The target is single-stranded DNA-binding protein from Bifidobacterium pseudolongum.

Target sequence: MAVMDNKERKVWLSGTLSEDAIVTAGYGGRKTLRLVIKPHGADQAVEAVSHHMAMAQQVELCRPRIGNDVMLYGSIRRDDDTGKVFIDPRVIAFDAICADGDGA

Starting antibody, with heavy (HC) and light (LC) chains each numbered sequentially: VH: QVQLKESGPGLVAPSQSLSITCTVSGFSLTRLAVHWVRQPPGKGLEWLGIIANNGNTFYDSALMSRLSISKDNSKSQVFLKMNSLQSTDTAMYYCASNRPPKHLAIEYWGQGTLVTVSA VL: DVLMTQTPLSLPVSLGDQASISCRSSQILESLGIPPELEWYLQKPGQSPKLLIYKVSNRFSGVPDRFSGSGSGTDFTLKISGVEAEDLGVYYCFQTQGEPDTFGGGTQLEIK

This is the structural model for those sequences.
């Protein structure tokens, strides 16, 4: 039986945060970034989840909050058990001011 | 407002490398995504690649073996390098940007710089 | 790669006519149930391209309301109601939803 290839789709999107951005301890103590974004022109929010240290650090410096603009690029993924769709980001940008005085 | 200006070599011999510098002003390069687009004389627009605000790069699949995009945030410059030039690489070369996170559309365009590949 | 096919290649019109330009993608552009990142640009002779429409149907700031965009899936349309002389030039569609980003081949709008 051939296994269907779960071909990753990539997406650029822009929208607004529906919740403050969160960085928490994740799998085995690694940091997990979670974003909830309402895309412009859509009715429902989507979730972005990253385990990459660089993404978590960017959010920790910028601490974007509910209502901030967000843009991202990443892979669309689906949880096979729940069917829930989320984005694994490679690029994120916010309109928040970062801790070092630069914008996101 | 964001302004972009390309500076390139003008005339380049076949098989040589192309280097173009895009100088950006009016906004921090750490918050911009910058595209490279070319247009052969009398022909349509061709997207070459992008360097995102965080430095990640994405390229046209047919050209990616010959292309390199990089930047220097402190100098506010974006660089295009293309190897192994042929006459079909003769074109007007543009750098252009969108302003994340507002929208993804290419809002700001440089005036372009003509590169001619000729013996 | 996503191929963007524009028709017609050349569109002669009289001033005041409606113009309609088609852009068809080789793949469905929608993801996550949101409007795709599909844009229209106008390039006037001797100038850099200028943004007209983004995200299928949103007019960019300063673009007259005679320009309208529509479409979904693989089929997208730019309409110009009441063509004016300043509208002449080459129109390009552009998608940033599928990797890599790609332009359509262009449609030249010209006076008959």

All structures and outcomes here were computed rather than measured, with each effect inferred by comparing predicted interfaces.

The first trial combined HC Arg31→Lys, HC Ala52→Ser and LC Ile28→Val. Arg31 had hydrogen-bonded to the target's Gly103 backbone and touched Ala104, Ala52 lay against target Val91, and Ile28 had no steady contact. The calculation strongly disfavored the set. No reliable binding arrangement emerged, leaving the cause unclear.

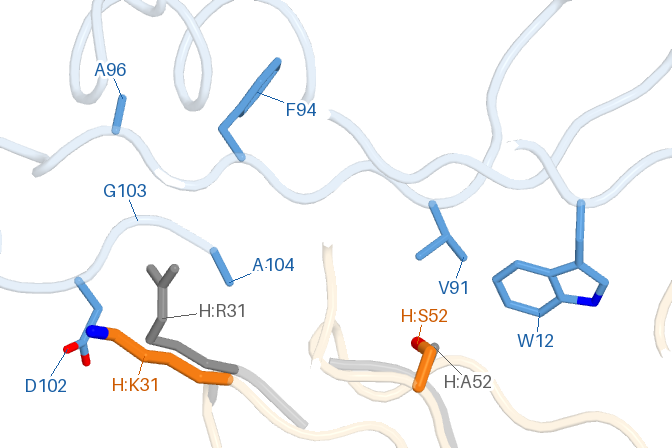
HC Arg31→Lys and Ala52→Ser near target Val91, Gly103 and Ala104, with old side chains gray, new ones orange and target residues blue. Throughout, dashed lines are the polar contacts of just the one model drawn; the discussion ignores those that don't recur across predictions.

Trial 2 paired HC Ile50→Glu with HC Phe58→Tyr. In CDR-H2, Ile50 had grazed target Trp12, while Phe58 rested on target Tyr73, Arg90 and Val91. The pair was heavily disfavored and could not be placed with confidence. A charge beside the tryptophan may have been costly.

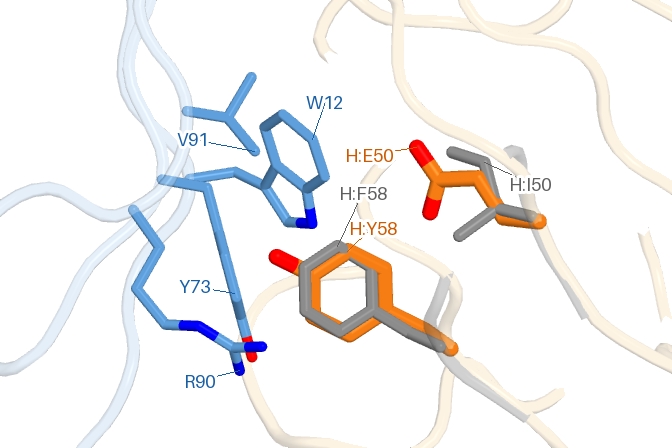
HC Phe58→Tyr and Ile50→Glu, overlaid on the earlier pose, with target Trp12, Tyr73, Arg90 and Val91.

In trial 3, HC Lys102→Asn accompanied LC Leu32→Asn. The lysine had brushed target Ser14 and His40, and the leucine sat against target Ile76, Val85 and Ile87. The calculation came out strongly against them. The pose was uncertain, but a polar amide would plausibly suit that greasy patch poorly.

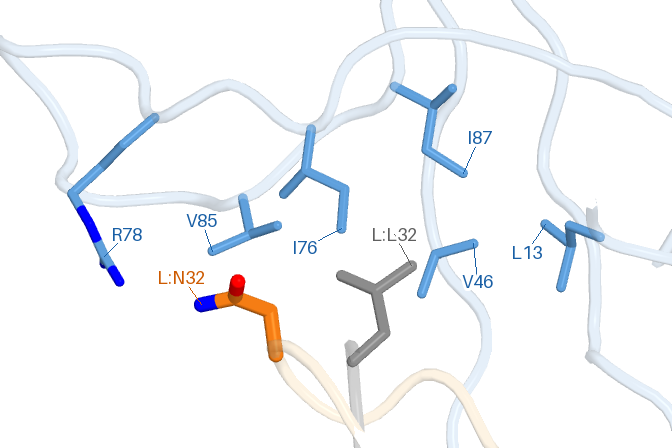
LC Leu32→Asn beside target Ile76, Val85 and Ile87.

Trial 4 tested HC Ala52→Ser with HC Asn53→Asp, changing a contact with target Val91 and a hydrogen bond to the target's Ile92 backbone. This too was strongly disfavored, with no dependable pose. Aspartate lacks asparagine's side-chain hydrogen-bond donor, which may have mattered.

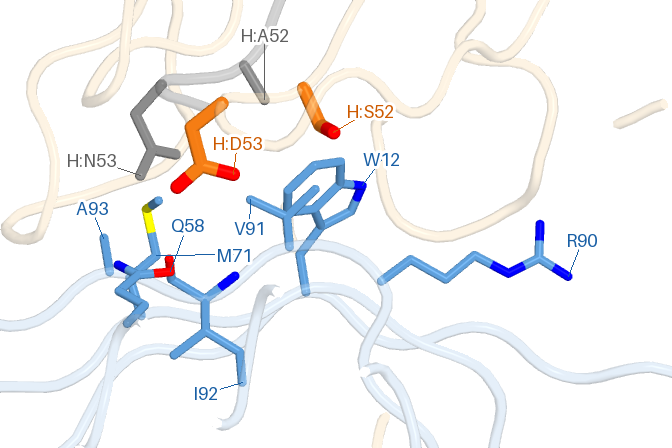
HC Asn53→Asp and Ala52→Ser near target Val91 and Ile92.

Trial 5 made the swaps HC Ala52→Ile, LC Ile34→Tyr and LC Thr96→Ile. The old residues had met target Val91, Leu13 and Pro39, and, faintly, Trp12, respectively. The calculation disfavored them by a wide margin and gave no trustworthy pose. All three added bulk, so crowding was one possibility.

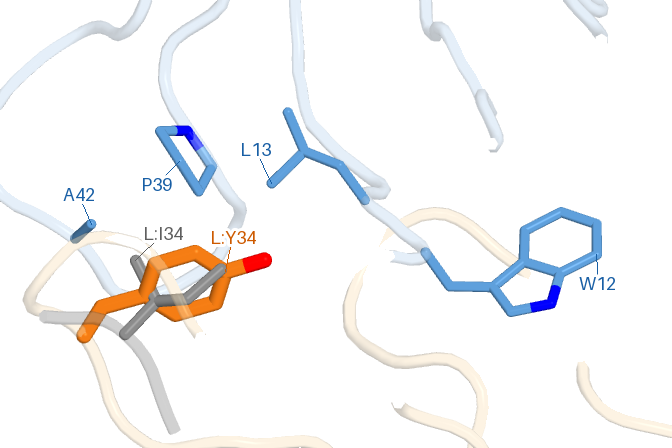
LC Ile34→Tyr beside target Leu13 and Pro39.

Trial 6 joined HC Ala33→Phe to HC Lys102→Arg. Ala33, in CDR-H1, had no steady partner, and Lys102, in CDR-H3, only skimmed target Ser14 and His40. The pair was favored by the calculation and replaced the starting design as the incumbent. Phe33 covered target Trp12, Met71 and Val91, and Arg102 formed a salt bridge with target Asp69. Filling hydrophobic space and pairing charges probably helped, though their shares could not be separated.

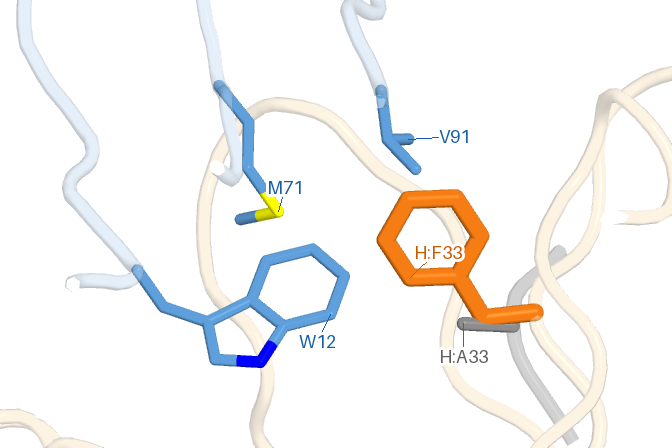
HC Ala33→Phe with target Trp12, Met71 and Val91.

Trial 7 applied HC Phe33→Glu, LC Ser31→Ala and LC Leu32→Pro to that incumbent. Phe33 had covered the Trp12 patch, Ser31 hydrogen-bonded to target Arg9, and Leu32 touched target Val46, Ile76, Val85 and Ile87. The result was sharply disfavored. No credible pose remained, perhaps because two hydrophobic anchors were disturbed at once.

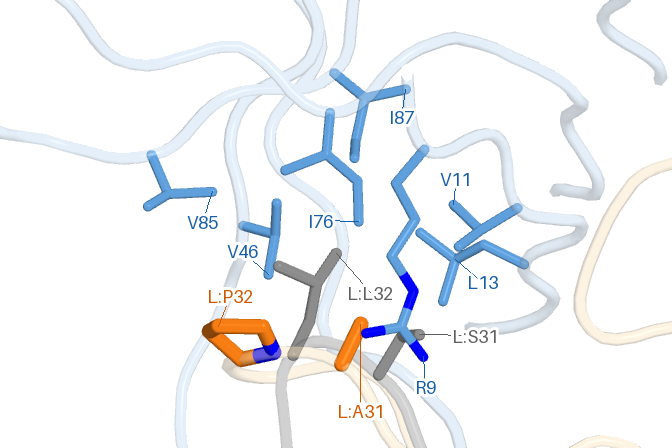
LC Leu32→Pro and Ser31→Ala near target Arg9, Ile76, Val85 and Ile87.

Trial 8 combined HC Asn54→Val and LC Glu99→Lys. Asn54 had bonded to the target's Arg90 backbone, while Glu99, in CDR-L3, paired with target Lys10 and hydrogen-bonded to Tyr73. The calculation strongly disfavored both together. Val54 touched target Gln58, and Lys99 lay on target Trp12 and Tyr73. The old polar links vanished, as did HC Arg102's salt bridge, which likely outweighed the new packing.

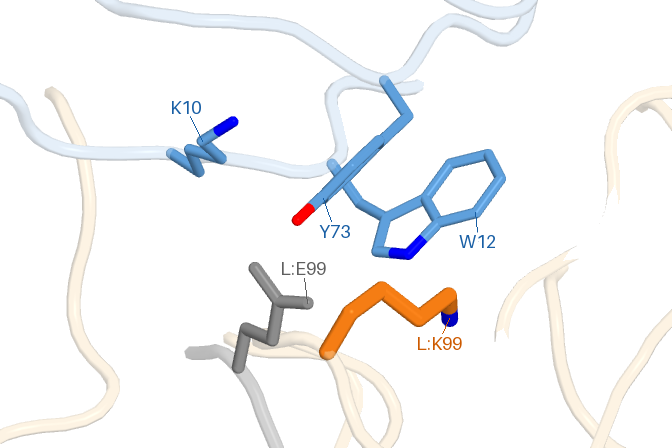
LC Glu99→Lys with target Lys10, Trp12 and Tyr73.

Trial 9 introduced HC Asn53→His, Phe58→Tyr and Leu104→Phe. Asn53 had bonded to the backbone of target Ile92 and Ala104, Phe58 touched target Tyr73, Arg90 and Val91, and Leu104 met target Trp12 and Met71. The trio was heavily disfavored. Phe104 additionally reached target Leu13 and Ser14, but His53 merely leaned on target Ala93 and Tyr58 kept only Tyr73. Losing the backbone bonds and HC Arg102's salt bridge may explain it.

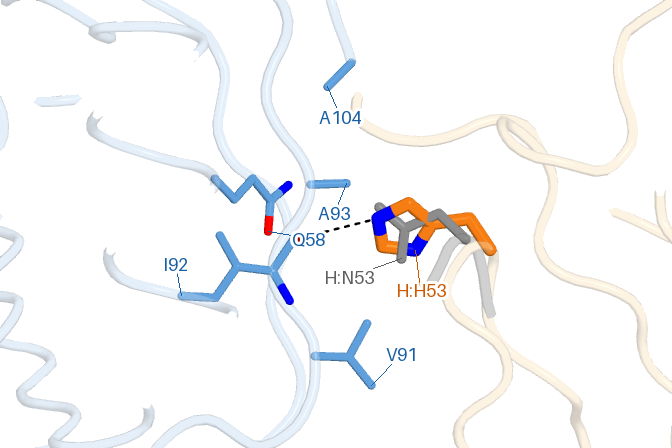
HC Asn53→His near target Ile92, Ala93 and Ala104.

Trial 10 comprised HC Arg31→His, HC Pro101→Phe and LC Pro35→Ile. Arg31 had skimmed the target's tail, Pro101 spanned target residues Asp69 to Met71 and Ala93 to Asp95, and Pro35 touched target His40 and Gly41. The calculation was essentially indifferent, so the incumbent stayed. His31 met target Asp102, Phe101 retained Ala93 to Asp95, and Ile35 kept Gly41. The large ring may have compensated for its narrower coverage.

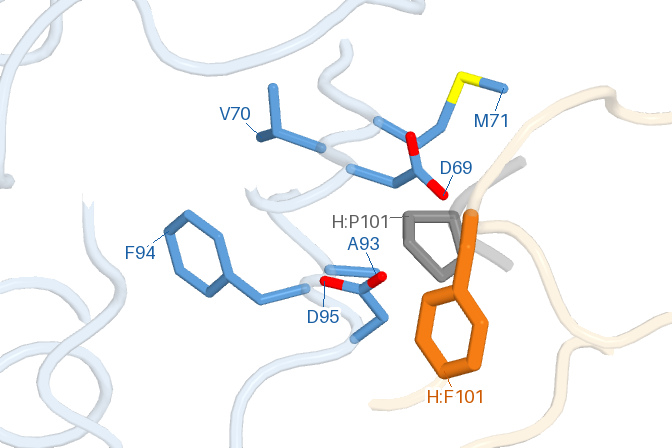
HC Pro101→Phe with target Asp69, Met71, Ala93, Phe94 and Asp95.

In trial 11, HC Pro100→Arg and HC Arg102→Glu replaced contacts with target Met71 and Ala93 and the salt bridge to target Asp69. The calculation disfavored this pair. Arg100 only grazed Met71. Glu102 made a backbone hydrogen bond to target Ser14 but put negative charge near Asp69, probably turning attraction into repulsion.

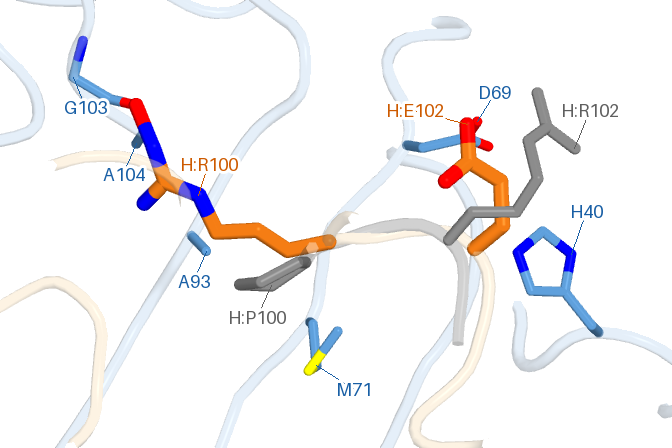
HC Arg102→Glu and Pro100→Arg near target Asp69, Met71 and Ala93.

Trial 12 tried LC Ile34→Leu and LC Asp101→Asn. Ile34 had rested on target Leu13 and Pro39, and Asp101 brushed target Trp12. Neither favored nor disfavored, the variant was set aside. Leu34 kept both partners and Asn101 had none, suggesting that a similar aliphatic side chain sufficed at 34.

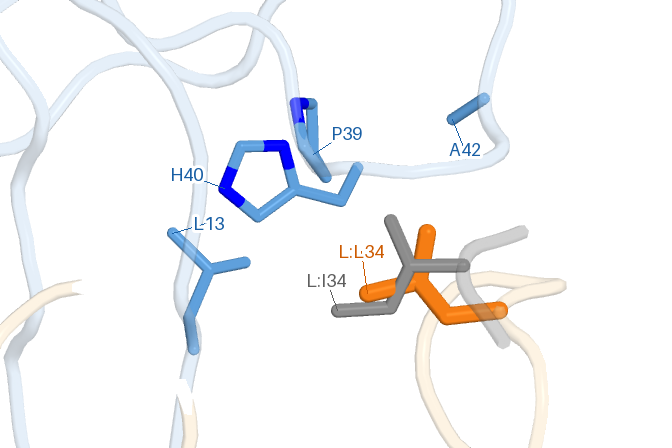
LC Ile34→Leu beside target Leu13 and Pro39.

Trial 13 paired HC Thr30→Leu with HC Pro101→Ser. Thr30 had hydrogen-bonded to target Asp102, and Pro101 lay across the target segments around Met71 and Phe94. These swaps were disfavored. Leu30 touched target Gly101, while Ser101 made only glancing contacts and LC Glu99 lost its salt bridge. A small polar residue probably filled the proline's space poorly.

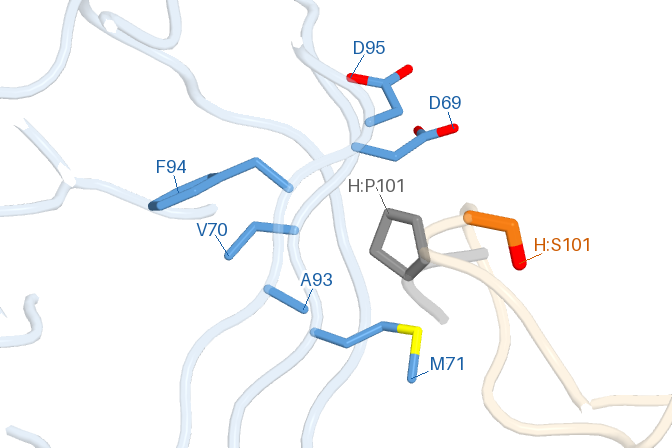
HC Pro101→Ser with target Asp69, Met71 and Phe94.

Trial 14 combined HC Phe33→Asn and HC Phe58→Tyr. The first ring had covered target Trp12, Met71 and Val91, the second Tyr73, Arg90 and Val91. The calculation weighed heavily against the pair. Asn33 scarcely reached Trp12 and Met71, Tyr58 held only Tyr73, and HC Arg102's salt bridge disappeared. Lost hydrophobic cover was a likely cause.

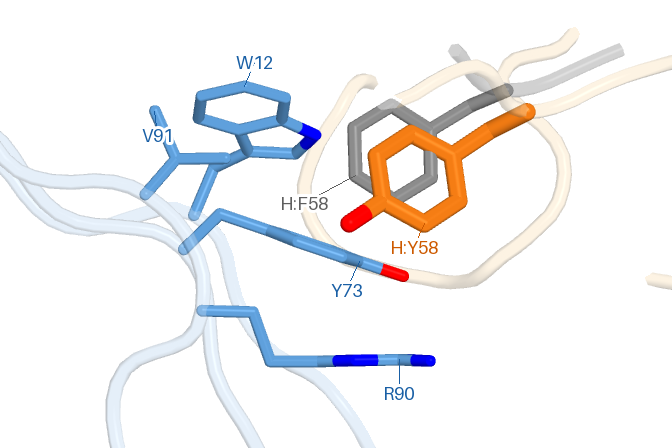
HC Phe58→Tyr near target Tyr73, Arg90 and Val91.

Trial 15 tested HC Ile106→Leu, at a position without steady contact, and LC Glu37→Tyr, where the glutamate had hydrogen-bonded to target Ser14. The calculation showed no real preference, and the incumbent stood. Leu106 stayed clear of the target, while Tyr37 lay along target Trp12, Leu13 and Ser14 and bonded to the Ser14 backbone. Why these contacts brought no gain was unclear.

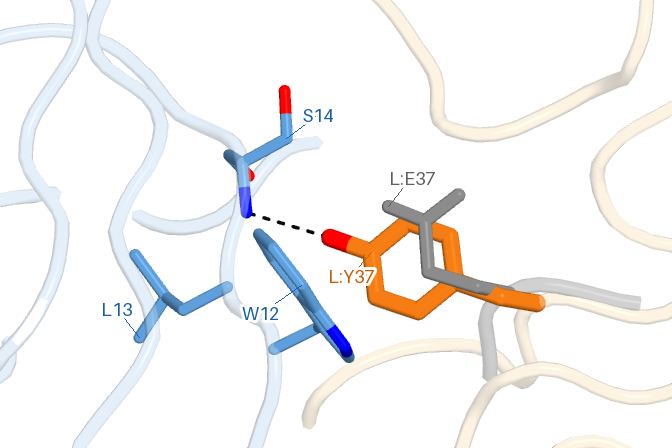
LC Glu37→Tyr with target Trp12, Leu13 and Ser14.

Trial 16 brought together HC Phe58→Val, LC Gln97→Leu and LC Glu99→Asp. Phe58 had touched target Tyr73, Arg90 and Val91, Gln97 skimmed target Lys10 to Trp12, and Glu99 engaged target Lys10 and Tyr73. Favored by the calculation, all three entered the incumbent. Leu97 settled on target Val11, and Asp99 preserved the salt bridge and hydrogen bond, so added hydrophobic contact with the charge intact may have helped. Val58 kept only Tyr73, as Tyr58 had, so that narrowing alone could not explain the earlier setbacks.

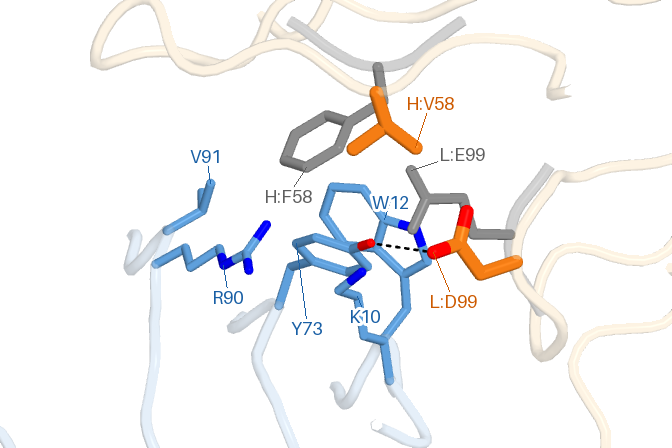
LC Glu99→Asp and HC Phe58→Val with target Lys10, Tyr73, Arg90 and Val91.

Trial 17 made two CDR-L1 swaps, LC Ser31→Ile and LC Glu37→Met. In the incumbent, these residues only grazed target Ile76 and Ser14, respectively. The calculation favored the pair, and it was carried forward. Ile31 packed against target Val11 and Met37 against Trp12. Nonpolar side chains plausibly suited this strand, although tyrosine at 37 had also reached Trp12 without a net gain.

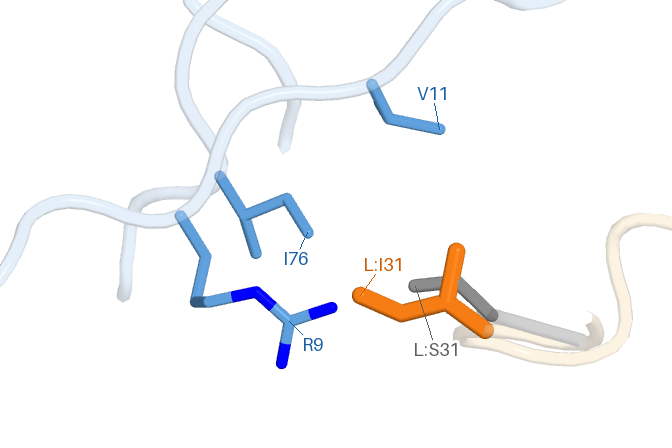
LC Ser31→Ile near target Arg9, Val11 and Ile76.

Trial 18 combined HC Pro101→Gly and HC His103→Tyr. Pro101 had made a backbone hydrogen bond to target Ser14 and touched target Asp69 to Met71, Phe94 and Asp95, while His103 brushed Ser14 and Met71. The variant was strongly disfavored. Both new residues made only faint contact, and HC Asn53 and Asn54 lost bonds to the target backbone. Glycine probably left a gap and loosened the loop.

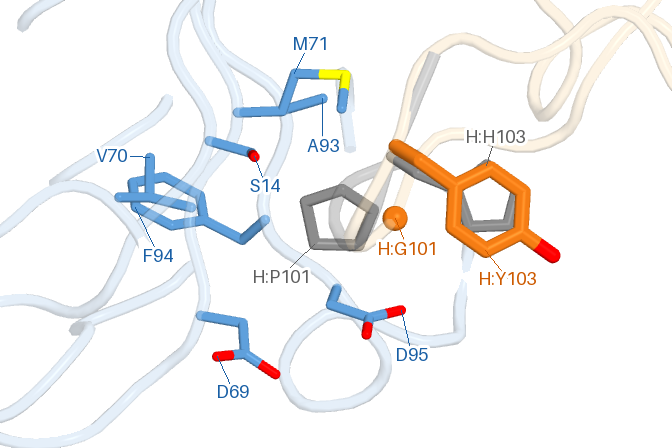
HC Pro101→Gly and His103→Tyr near target Ser14, Asp69, Met71 and Phe94.

The best design was therefore the incumbent from trial 17, which the calculation strongly favored over the start and modelled with a confident interface. It carried HC Ala33→Phe, Phe58→Val and Lys102→Arg, plus LC Ser31→Ile, Glu37→Met, Gln97→Leu and Glu99→Asp.

Final sequence: VH: QVQLKESGPGLVAPSQSLSITCTVSGFSLTRLFVHWVRQPPGKGLEWLGIIANNGNTVYDSALMSRLSISKDNSKSQVFLKMNSLQSTDTAMYYCASNRPPRHLAIEYWGQGTLVTVSA VL: DVLMTQTPLSLPVSLGDQASISCRSSQILEILGIPPMLEWYLQKPGQSPKLLIYKVSNRFSGVPDRFSGSGSGTDFTLKISGVEAEDLGVYYCFQTLGDPDTFGGGTQLEIK

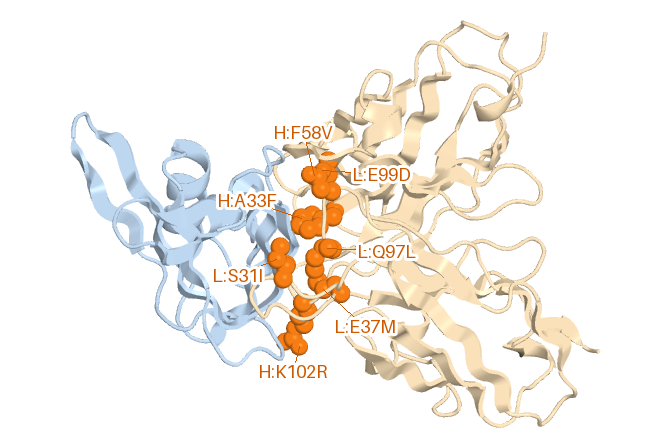
The final complex, with the target pale blue, the binder pale orange and side chains differing from the start as orange spheres.

For this target, the predictions favored hydrophobic cover of the strand residues Val11, Trp12, Met71 and Val91, supplied by HC Phe33, Ala52 and Leu104 and LC Ile31 and Met37. They also favored keeping aliphatic side chains at LC 32, facing target Ile76 and Val85, and LC 34, facing target Leu13 and Pro39. HC 101 appeared to need a substantial nonpolar residue such as proline.

Around that core, the favored designs had HC Asn53 and Asn54 bonding to the target backbone, HC Arg102 opposite target Asp69, and an acid at LC 99, although its bridge to target Lys10 was not evident in the final model. The predictions argued against reversing those charges, putting polar residues at HC 33 or LC 32, placing serine or glycine at HC 101, and using tyrosine at HC 58. Because every trial combined swaps, each of these preferences remained an inference.